Interviewer: What is the target, and where does the binder sit?

Designer: It is a DNA-binding transcriptional regulator from Yokenella regensburgei. The site is mostly helical, with aromatic and aliphatic side chains bordered by polar ones. Every binding effect described here, like every structure, is computed rather than measured.

Interviewer: The target sequence is MPEKNEAITIIGEAIKDCGSSCLIYRKKRQRFDVESHQQIFYLIQGSVNVYRKSDDVLTNTVTGPAILGLLQMKMKEKTHYFRCDTDCEMWSLSIHDTNAIFNEKDLWGYAFDLLTHSIYQWYRRSNMIEQKDVYSIVVQHLKYIWEMSTESRTQTSIYSFILRRSHISRSSIHKAICVLKEEGVVKVNRGKLLELSIK

The starting design, an 82-residue minibinder, is MKKDLDFLIFFFEVFKGVVEDTKNKKIKKIAENLAKSMFDILLKDMEEKVKNKKDKKEAKKIKKKMKKNLKKFLKFLKKKFK

Structure prediction before any mutation:
């Protein structure tokens, strides 16, 4: 969304331009979080996976440019951690200094836009998991994969995607996929989603 | 449907935290507009989940609670920036 991209750019450049910010290079698989560092991150390049601390469920994957940690900055308990999915370049700034520059530069309006987006995405993902049965959980995840670009969809393993984002077993996913194939509403090739025609 | 209310309450709690961190009066209108927009989105999503008469009764109950929480948040903003 244009407003999201503008907010990311304005907030990110303010973080970058702050004298106390630091440029950090993080390697693929490196873990970091808001709680341990007491920092917000402006991801310039690379992709970062976001996990719940309580059960290690993958809740989101974020590709730069992006602001990491903004929602958790406003939460009493920091509930998520990050792990680099690629090599990443990012700027870091303390929560304290982030609050200060948001007040000084009048950036809370842009922060509201990013927070609204983040909360709504969390709402949607919670709905995908909180279904009455495994079949419904699988269907919701297939619908999510189907909304991806064709390039992203063809690179996304259905099993890996669902296993990392839920607590259902591989065998349960397989059974649900088999039912969907027999109903003629899904086509899969080498674990990738080719077609989805759910009424 | 209870979870739609829970996310709306969570949204308002986050926004209260932002509002309490600033004295900028321009934030009042931005927060009001975003709060109303999130309310409308969550209400629409909740109402799309109604499948039968039992769901309809629950949705009506939850909608009333959602309206109450929105009114509370808007009153908070008015008090904060009067």
């Amino acid at each position: 969304m244009p407003e999201k991209n503008e907010a990311i750019t304005i907030i990110g450049e303010a973080i970058k331009d702050c004298g106390s910010s630091c440029l950090i290079y993080r390697k693929k698989r490196q873990r970091f979080d808001v709680e341990s560092h007491q920092q917000i991150f402006y991801l310039i390049q690379g992709s970062v996976n976001v996990y719940r601390k309580s059960d290690d469920v993958l809740t989101n994957t974020v590709t730069g440019p992006a602001i990491l940690g903004l929602l958790q900055m406003k939460m009493k308990e920091k509930t998520h951690y990050f792990r680099c999915d690629t090599d990443c370049e990012m700027w870091s700034l303390s929560i304290h200094d982030t609050n200060a520059i948001f007040n000084e530069k009048d950036l809370w309006g842009y922060a509201f836009d990013l927070l609204t987006h983040s909360i709504y995405q969390w709402y949607r993902r919670s709905n995908m998991i909180e279904q009455k049965d495994v079949y419904s959980i699988v269907v919701q995840h297939l619908k999510y994969i189907w909304e991806m670009s064709t390039e992203s969809r063809t690179q996304t393993s259905i099993y890996s995607f669902i296993l990392r984002r839920s607590h259902i077993s591989r065998s349960s996913i397989h059974k649900a996929i088999c039912v969907l194939k027999e109903e003629g509403v899904v086509k899969v090739n080498r674990g990738k989603l080719l077609e989805l025609s759910i009424k | 449907m209870k979870k739609d209310l829970d996310f709306l309450i969570f949204f308002f709690e986050v926004f209260k935290g932002v509002v309490e961190d600033t004295k900028n009066k321009k934030i009042k209108k931005i927060a009001e507009n975003l709060a109303k927009s999130m309310f409308d989105i969550l209400l629409k999503d909740m109402e799309e989940k109604v499948k039968n008469k039992k769901d309809k009764k629950e949705a009506k109950k939850i909608k009333k609670k959602m309206k109450k929480n929105l009114k509370k948040f808007l009153k908070f903003l008015k008090k904060k920036f009067k």

How do they meet?

Designer: The binder's first helix runs along the target's Tyr123, Trp122, Ile119, Leu71 and Phe112. A loop passes the target's Trp108 and Asp106, and the second helix returns over Phe112 and Tyr120. Each variant is compared with the incumbent, the best design so far.

Interviewer: Take F7M. In the first helix, the binder's Phe7 rests against the target's Trp122, Tyr123 and Ser126.

Designer: Predicted affinity falls. Methionine keeps the aromatic neighbours but loses Ser126, and the binder's Phe10 slips off the target's Ile119. A flat ring probably fits here better than a flexible chain.

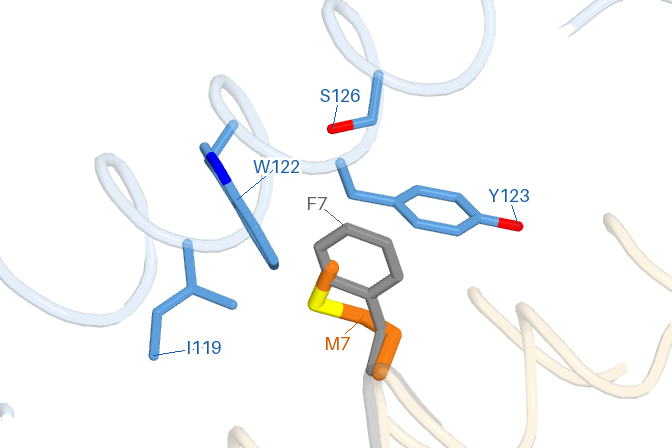
F7M beside the target's Ile119, Trp122, Tyr123 and Ser126, with the old side chain gray, the new one orange and target residues blue. Here and below, any dashes link polar atoms that lie close in one sampled model; some don't hold up in repeat predictions, and the text doesn't count them.

Interviewer: What about V18Q? Further along that helix, Val18 touches the target's Lys74, Trp108 and Phe112.

Designer: It ranks far lower. No reliable pose emerges, so new contacts cannot be read. A longer, polar side chain may be hard to bury among those rings.

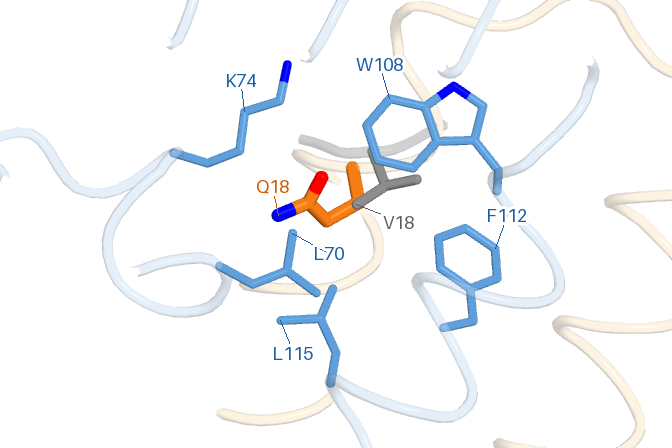
V18Q with the target's Lys74, Trp108, Phe112 and Leu115.

Interviewer: And F10S/F11V? Phe10 covers the target's Leu71, Met75, Ile119 and Trp122, while Phe11 meets Thr116 and Ile119.

Designer: The pair is predicted to bind worse. Ser10 keeps only Trp122, and Val11 only Ile119. Less hydrophobic surface is probably buried, though neither swap can be blamed individually.

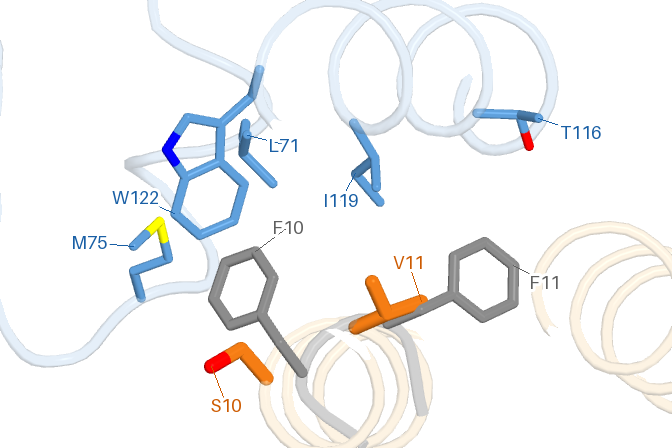
F10S/F11V with the target's Leu71, Met75, Thr116, Ile119 and Trp122.

Interviewer: What does K26L do? Lys26, in the second helix, has no lasting contact with the target.

Designer: Predicted affinity falls sharply. Leucine makes no lasting contact either, so the contacts leave this unexplained.

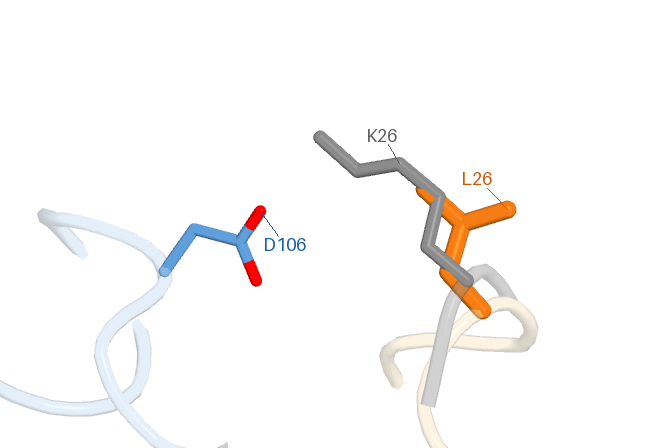
K26L near the target's Asp106.

Interviewer: Consider D21E. The binder's Asp21 forms a salt bridge with the target's Lys74, leans on Trp108 and makes a backbone hydrogen bond to Asn103.

Designer: This is a poorer predicted binder. Glutamate retains Trp108 and Asn103 but loses the salt bridge. The charge is unchanged, so the extra length probably misplaces it.

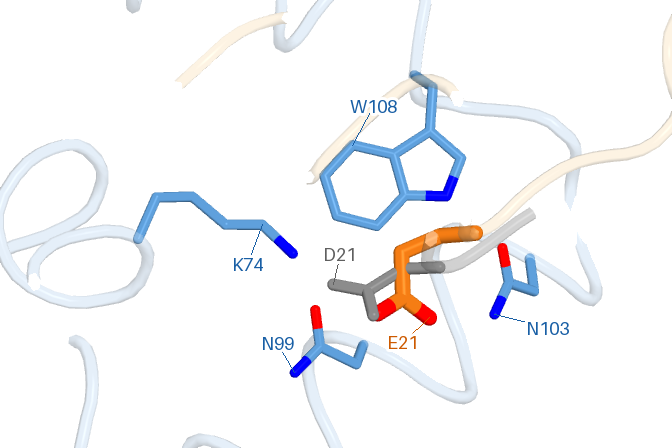
D21E with the target's Lys74, Asn99, Asn103 and Trp108.

Interviewer: How does V18E fare, replacing the valine beside the target's Lys74, Trp108 and Phe112?

Designer: It is predicted to bind far worse, with no dependable pose. Pairing with Lys74 might seem possible, but burying a long, charged group probably costs too much.

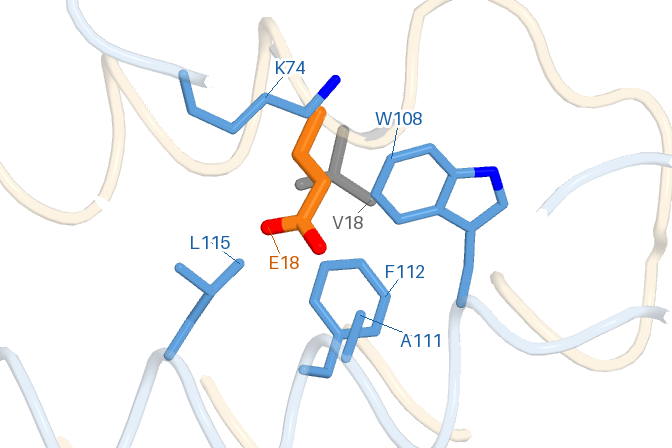
V18E laid onto the earlier design's pose, with the target's Lys74, Trp108, Phe112 and Leu115.

Interviewer: And V18A, at that same valine?

Designer: Predicted affinity rises, and this becomes the incumbent. Alanine keeps the same target partners. The binder's Phe15 now also reaches the target's Leu115 and Thr116, and Val19 reaches Phe112. A small nonpolar residue may let the helix settle closer, which would also explain the trouble with glutamine and glutamate.

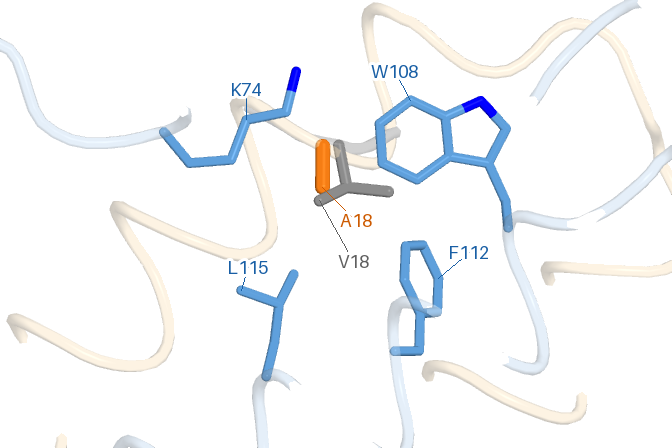
V18A with the target's Lys74, Trp108, Phe112 and Leu115.

Interviewer: What about T22V? In the binder's loop, Thr22 lies against the target's Trp108.

Designer: It ranks higher and is carried forward. Valine touches the target's Phe112 as well as Trp108, and the binder's Asp21 picks up Asn99, although Phe15 loses Thr116. Exchanging a hydroxyl for a methyl preserves the shape and probably suits these aromatic surroundings.

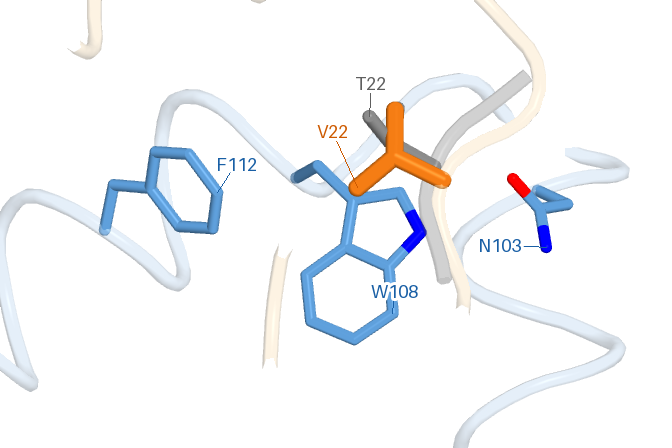
T22V with the target's Asn103, Trp108 and Phe112.

Interviewer: Take D21N. Asp21 now touches the target's Asn99, alongside Lys74, Asn103 and Trp108.

Designer: The result is a much poorer predicted binder. Asparagine keeps only the backbone bond to Asn103, and the binder's Lys23 loses its own hold on that residue. Together with the glutamate result, this suggests that both aspartate's charge and its short reach matter.

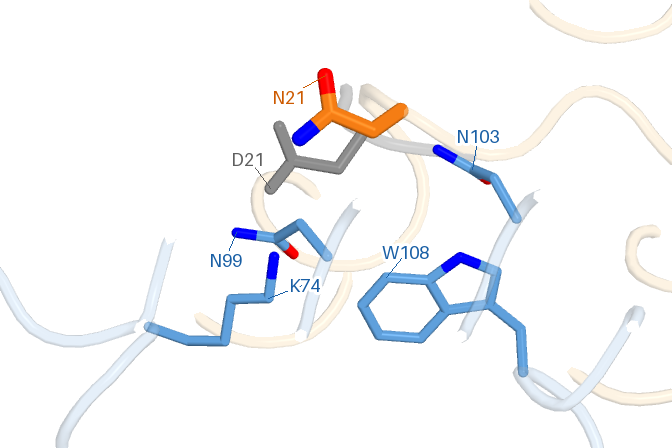
D21N with the target's Lys74, Asn99, Asn103 and Trp108.

Interviewer: And K23R? That loop lysine touches the target's Asn103 and makes a backbone hydrogen bond to it.

Designer: Predicted affinity is essentially unchanged, so lysine stays. Arginine makes the same contacts, as might be expected from a similar side chain and a bond involving the backbone.

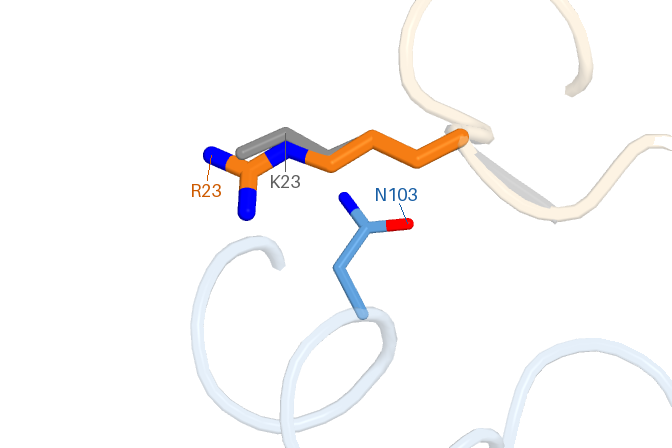
K23R beside the target's Asn103.

Interviewer: What happens with G17N/I27K? Gly17, in the first helix, has no steady partner. Ile27, in the second, rests on the target's Trp108 and Phe112.

Designer: This is a better predicted binder and takes over as incumbent. Asn17 lies against the target's Lys74 and hydrogen-bonds to its backbone. Lys27 gives up Phe112, keeps Trp108 and forms a salt bridge with Asp106. The binder's Ile30 meets Phe112 as Ala18 and Val19 leave it. The new polar links plausibly help, but neither swap is isolated.

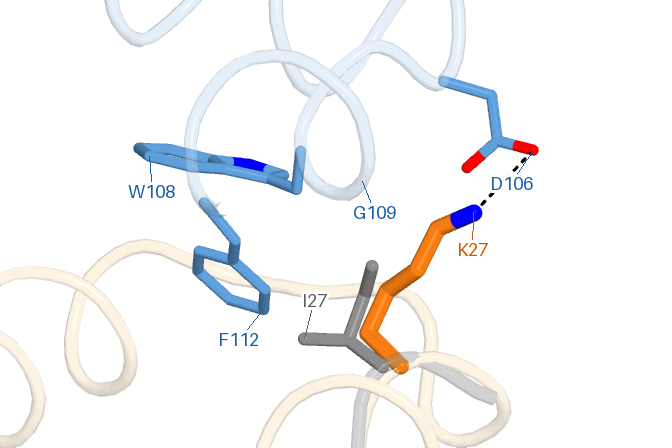
I27K with the target's Asp106, Trp108, Gly109 and Phe112.

Interviewer: Consider A31L/I41T, both in the second helix. Ala31 touches the target's Phe112, and Ile41 its Tyr120.

Designer: The variant ranks lower. Leu31 still meets Phe112, but Thr41 only grazes Tyr120, and the binder's Ile30 and Leu34 lose Phe112 and Thr116, respectively. Crowding at 31 or thinner packing at 41 could be responsible.

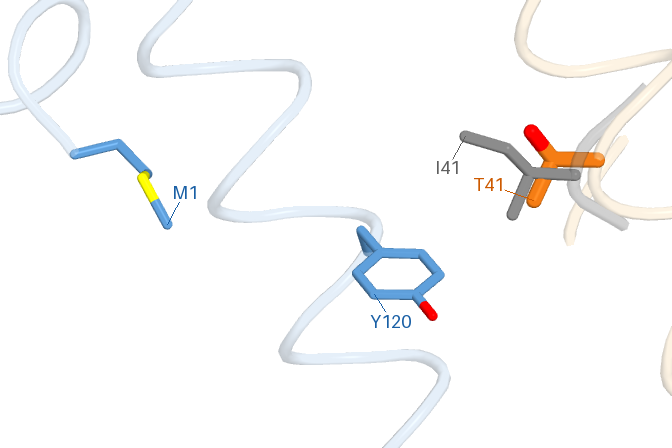
I41T with the target's Met1 and Tyr120.

Interviewer: What about F10Q? Phe10 still spans the target's Leu71, Met75, Ile119 and Trp122.

Designer: Predicted affinity falls steeply. Glutamine just brushes Trp122, and the binder's Val14 loses the target's Leu115. An amide is probably a poor cover for this greasy patch, in keeping with the earlier serine variant.

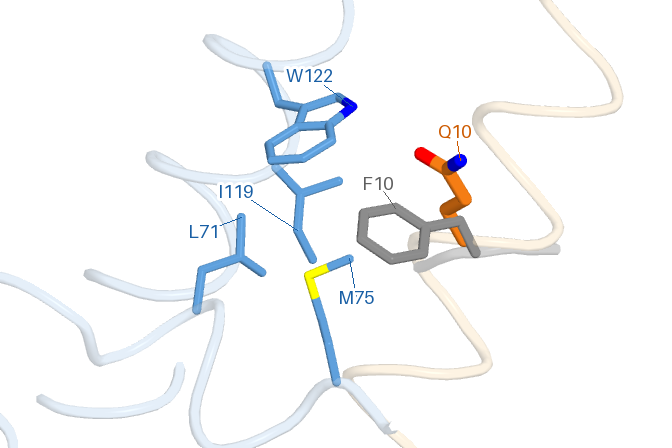
F10Q with the target's Leu71, Met75, Ile119 and Trp122.

Interviewer: How does L34Q fare? In the second helix, Leu34 sits against the target's Phe112 and Thr116.

Designer: It ranks about level, and leucine remains. Glutamine keeps Phe112 and hydrogen-bonds to the target's Asp113 and Thr116. Those bonds may just repay the cost of taking a polar group out of water.

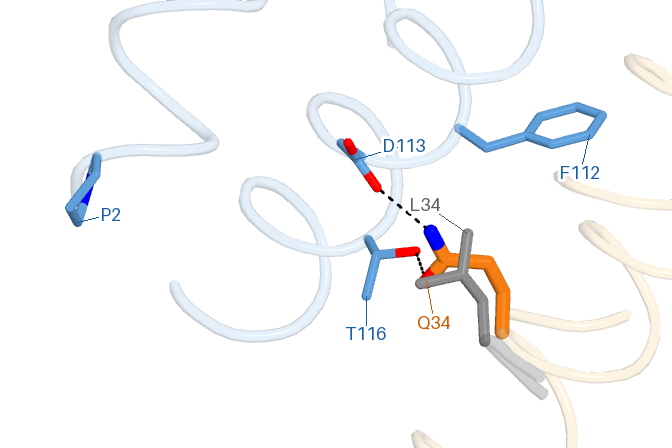
L34Q with the target's Pro2, Phe112, Asp113 and Thr116.

Interviewer: And F10L, replacing the ring over the target's Leu71, Met75, Ile119 and Trp122?

Designer: Predicted binding hardly changes, and the incumbent stands. Leucine retains only Trp122, much as serine did, so the contacts alone don't explain the difference. Nonpolar character may matter more here than the ring's full reach.

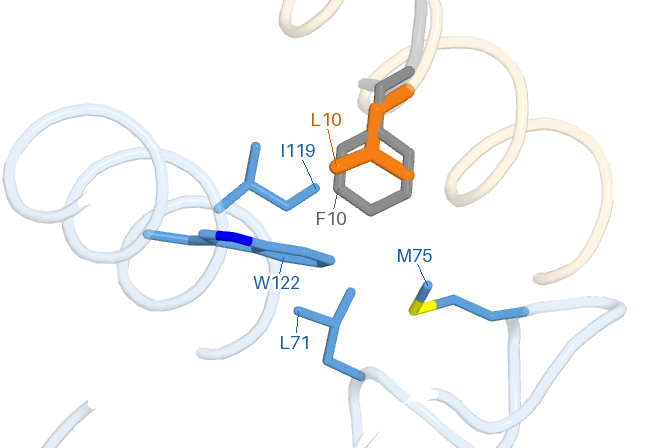
F10L with the target's Leu71, Met75, Ile119 and Trp122.

Interviewer: Take K3Y/A31I. Near the start of the first helix, Lys3 touches the target's Glu130, while Ala31 touches Phe112.

Designer: The pair ranks about the same and is not kept. Tyr3 adds the target's Tyr123, Ser126 and Asn127, hydrogen-bonding to Ser126, and Ile31 stays on Phe112. The binder's Ala18 and Val19 regain Phe112, but Phe10 loses Leu71, and Val14 and Phe15 lose Leu115. Gains and losses may cancel.

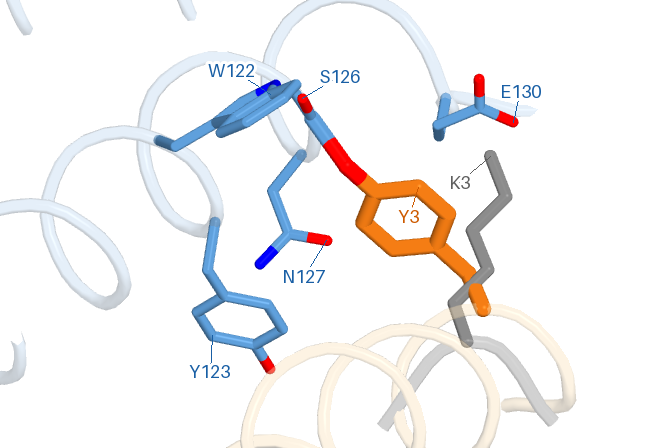
K3Y with the target's Trp122, Tyr123, Ser126, Asn127 and Glu130.

Interviewer: What does K3Q do to that lysine beside the target's Glu130?

Designer: Predicted affinity holds steady, so Lys3 stays. Glutamine keeps Glu130 and hydrogen-bonds to the target's Ser126 and Asn127, while the binder's Met38 loses Tyr120. At this edge, new bonds may do little more than replace bonds to water.

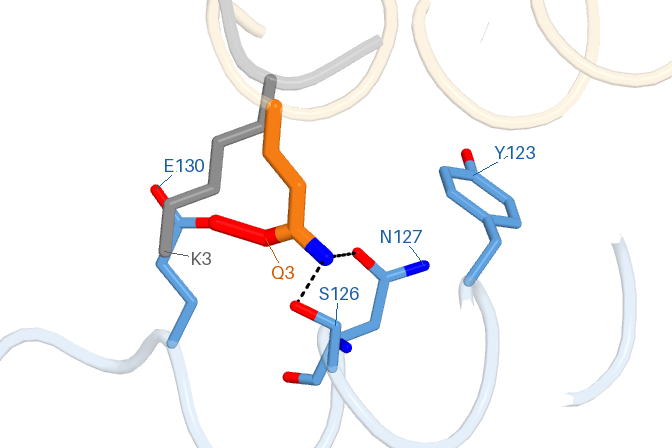
K3Q with the target's Tyr123, Ser126, Asn127 and Glu130.

Interviewer: And F15H? In the first helix, Phe15 lies against the target's Phe112 and Leu115.

Designer: It is predicted to bind worse. Histidine keeps Leu115 and gains a hydrogen bond to the target's Thr116, but loses Phe112. The bond apparently cannot make up for the larger, more hydrophobic ring.

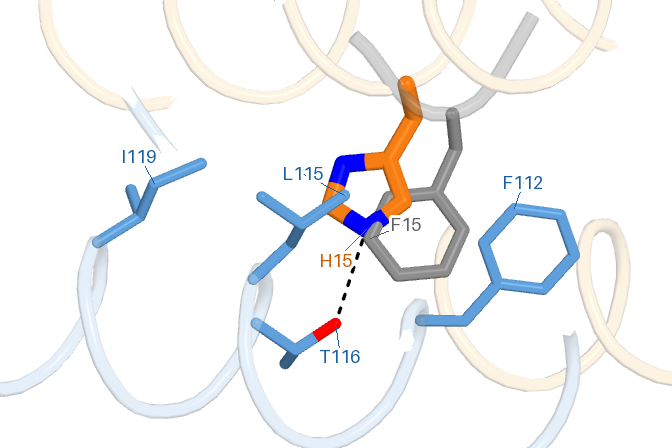
F15H with the target's Phe112, Leu115, Thr116 and Ile119.

Interviewer: Which design comes out best overall?

Designer: The one carrying G17N/V18A/T22V/I27K. It ranks far higher than the start, and its interface is predicted with confidence. Its sequence is MKKDLDFLIFFFEVFKNAVEDVKNKKKKKIAENLAKSMFDILLKDMEEKVKNKKDKKEAKKIKKKMKKNLKKFLKFLKKKFK

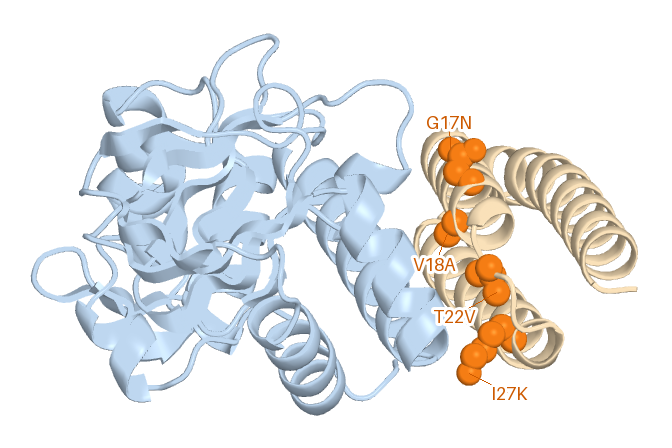
The final complex, with the target pale blue, the binder pale orange and side chains that differ from the start as orange spheres.

Interviewer: So what does this target want from a binder?

Designer: The predictions favor a hydrophobic face on the first helix. That means phenylalanine at binder position 7 against the target's Trp122 and Tyr123, phenylalanine or leucine at 10, and phenylalanine at 15 against Phe112 and Leu115. Binder Phe11 and Val14 complete that face, though neither is varied alone. Near the target's Trp108 and Phe112, small nonpolar residues are preferred, with alanine at binder position 18 and valine at 22.

Around that core, they favor the binder's Asp21 paired with the target's Lys74 and, as a pair, Asn17 by the Lys74 backbone and Lys27 by Asp106. Binder positions 3, 23 and 34 accept the substitutions tried without a predicted gain.

They disfavor long polar side chains at binder position 18, polar ones at 10 and 15, lengthening or neutralizing Asp21, the A31L/I41T combination and, for unclear reasons, leucine at 26. Extra hydrogen bonds alone do not reliably raise predicted affinity, especially when hydrophobic packing is given up to make them.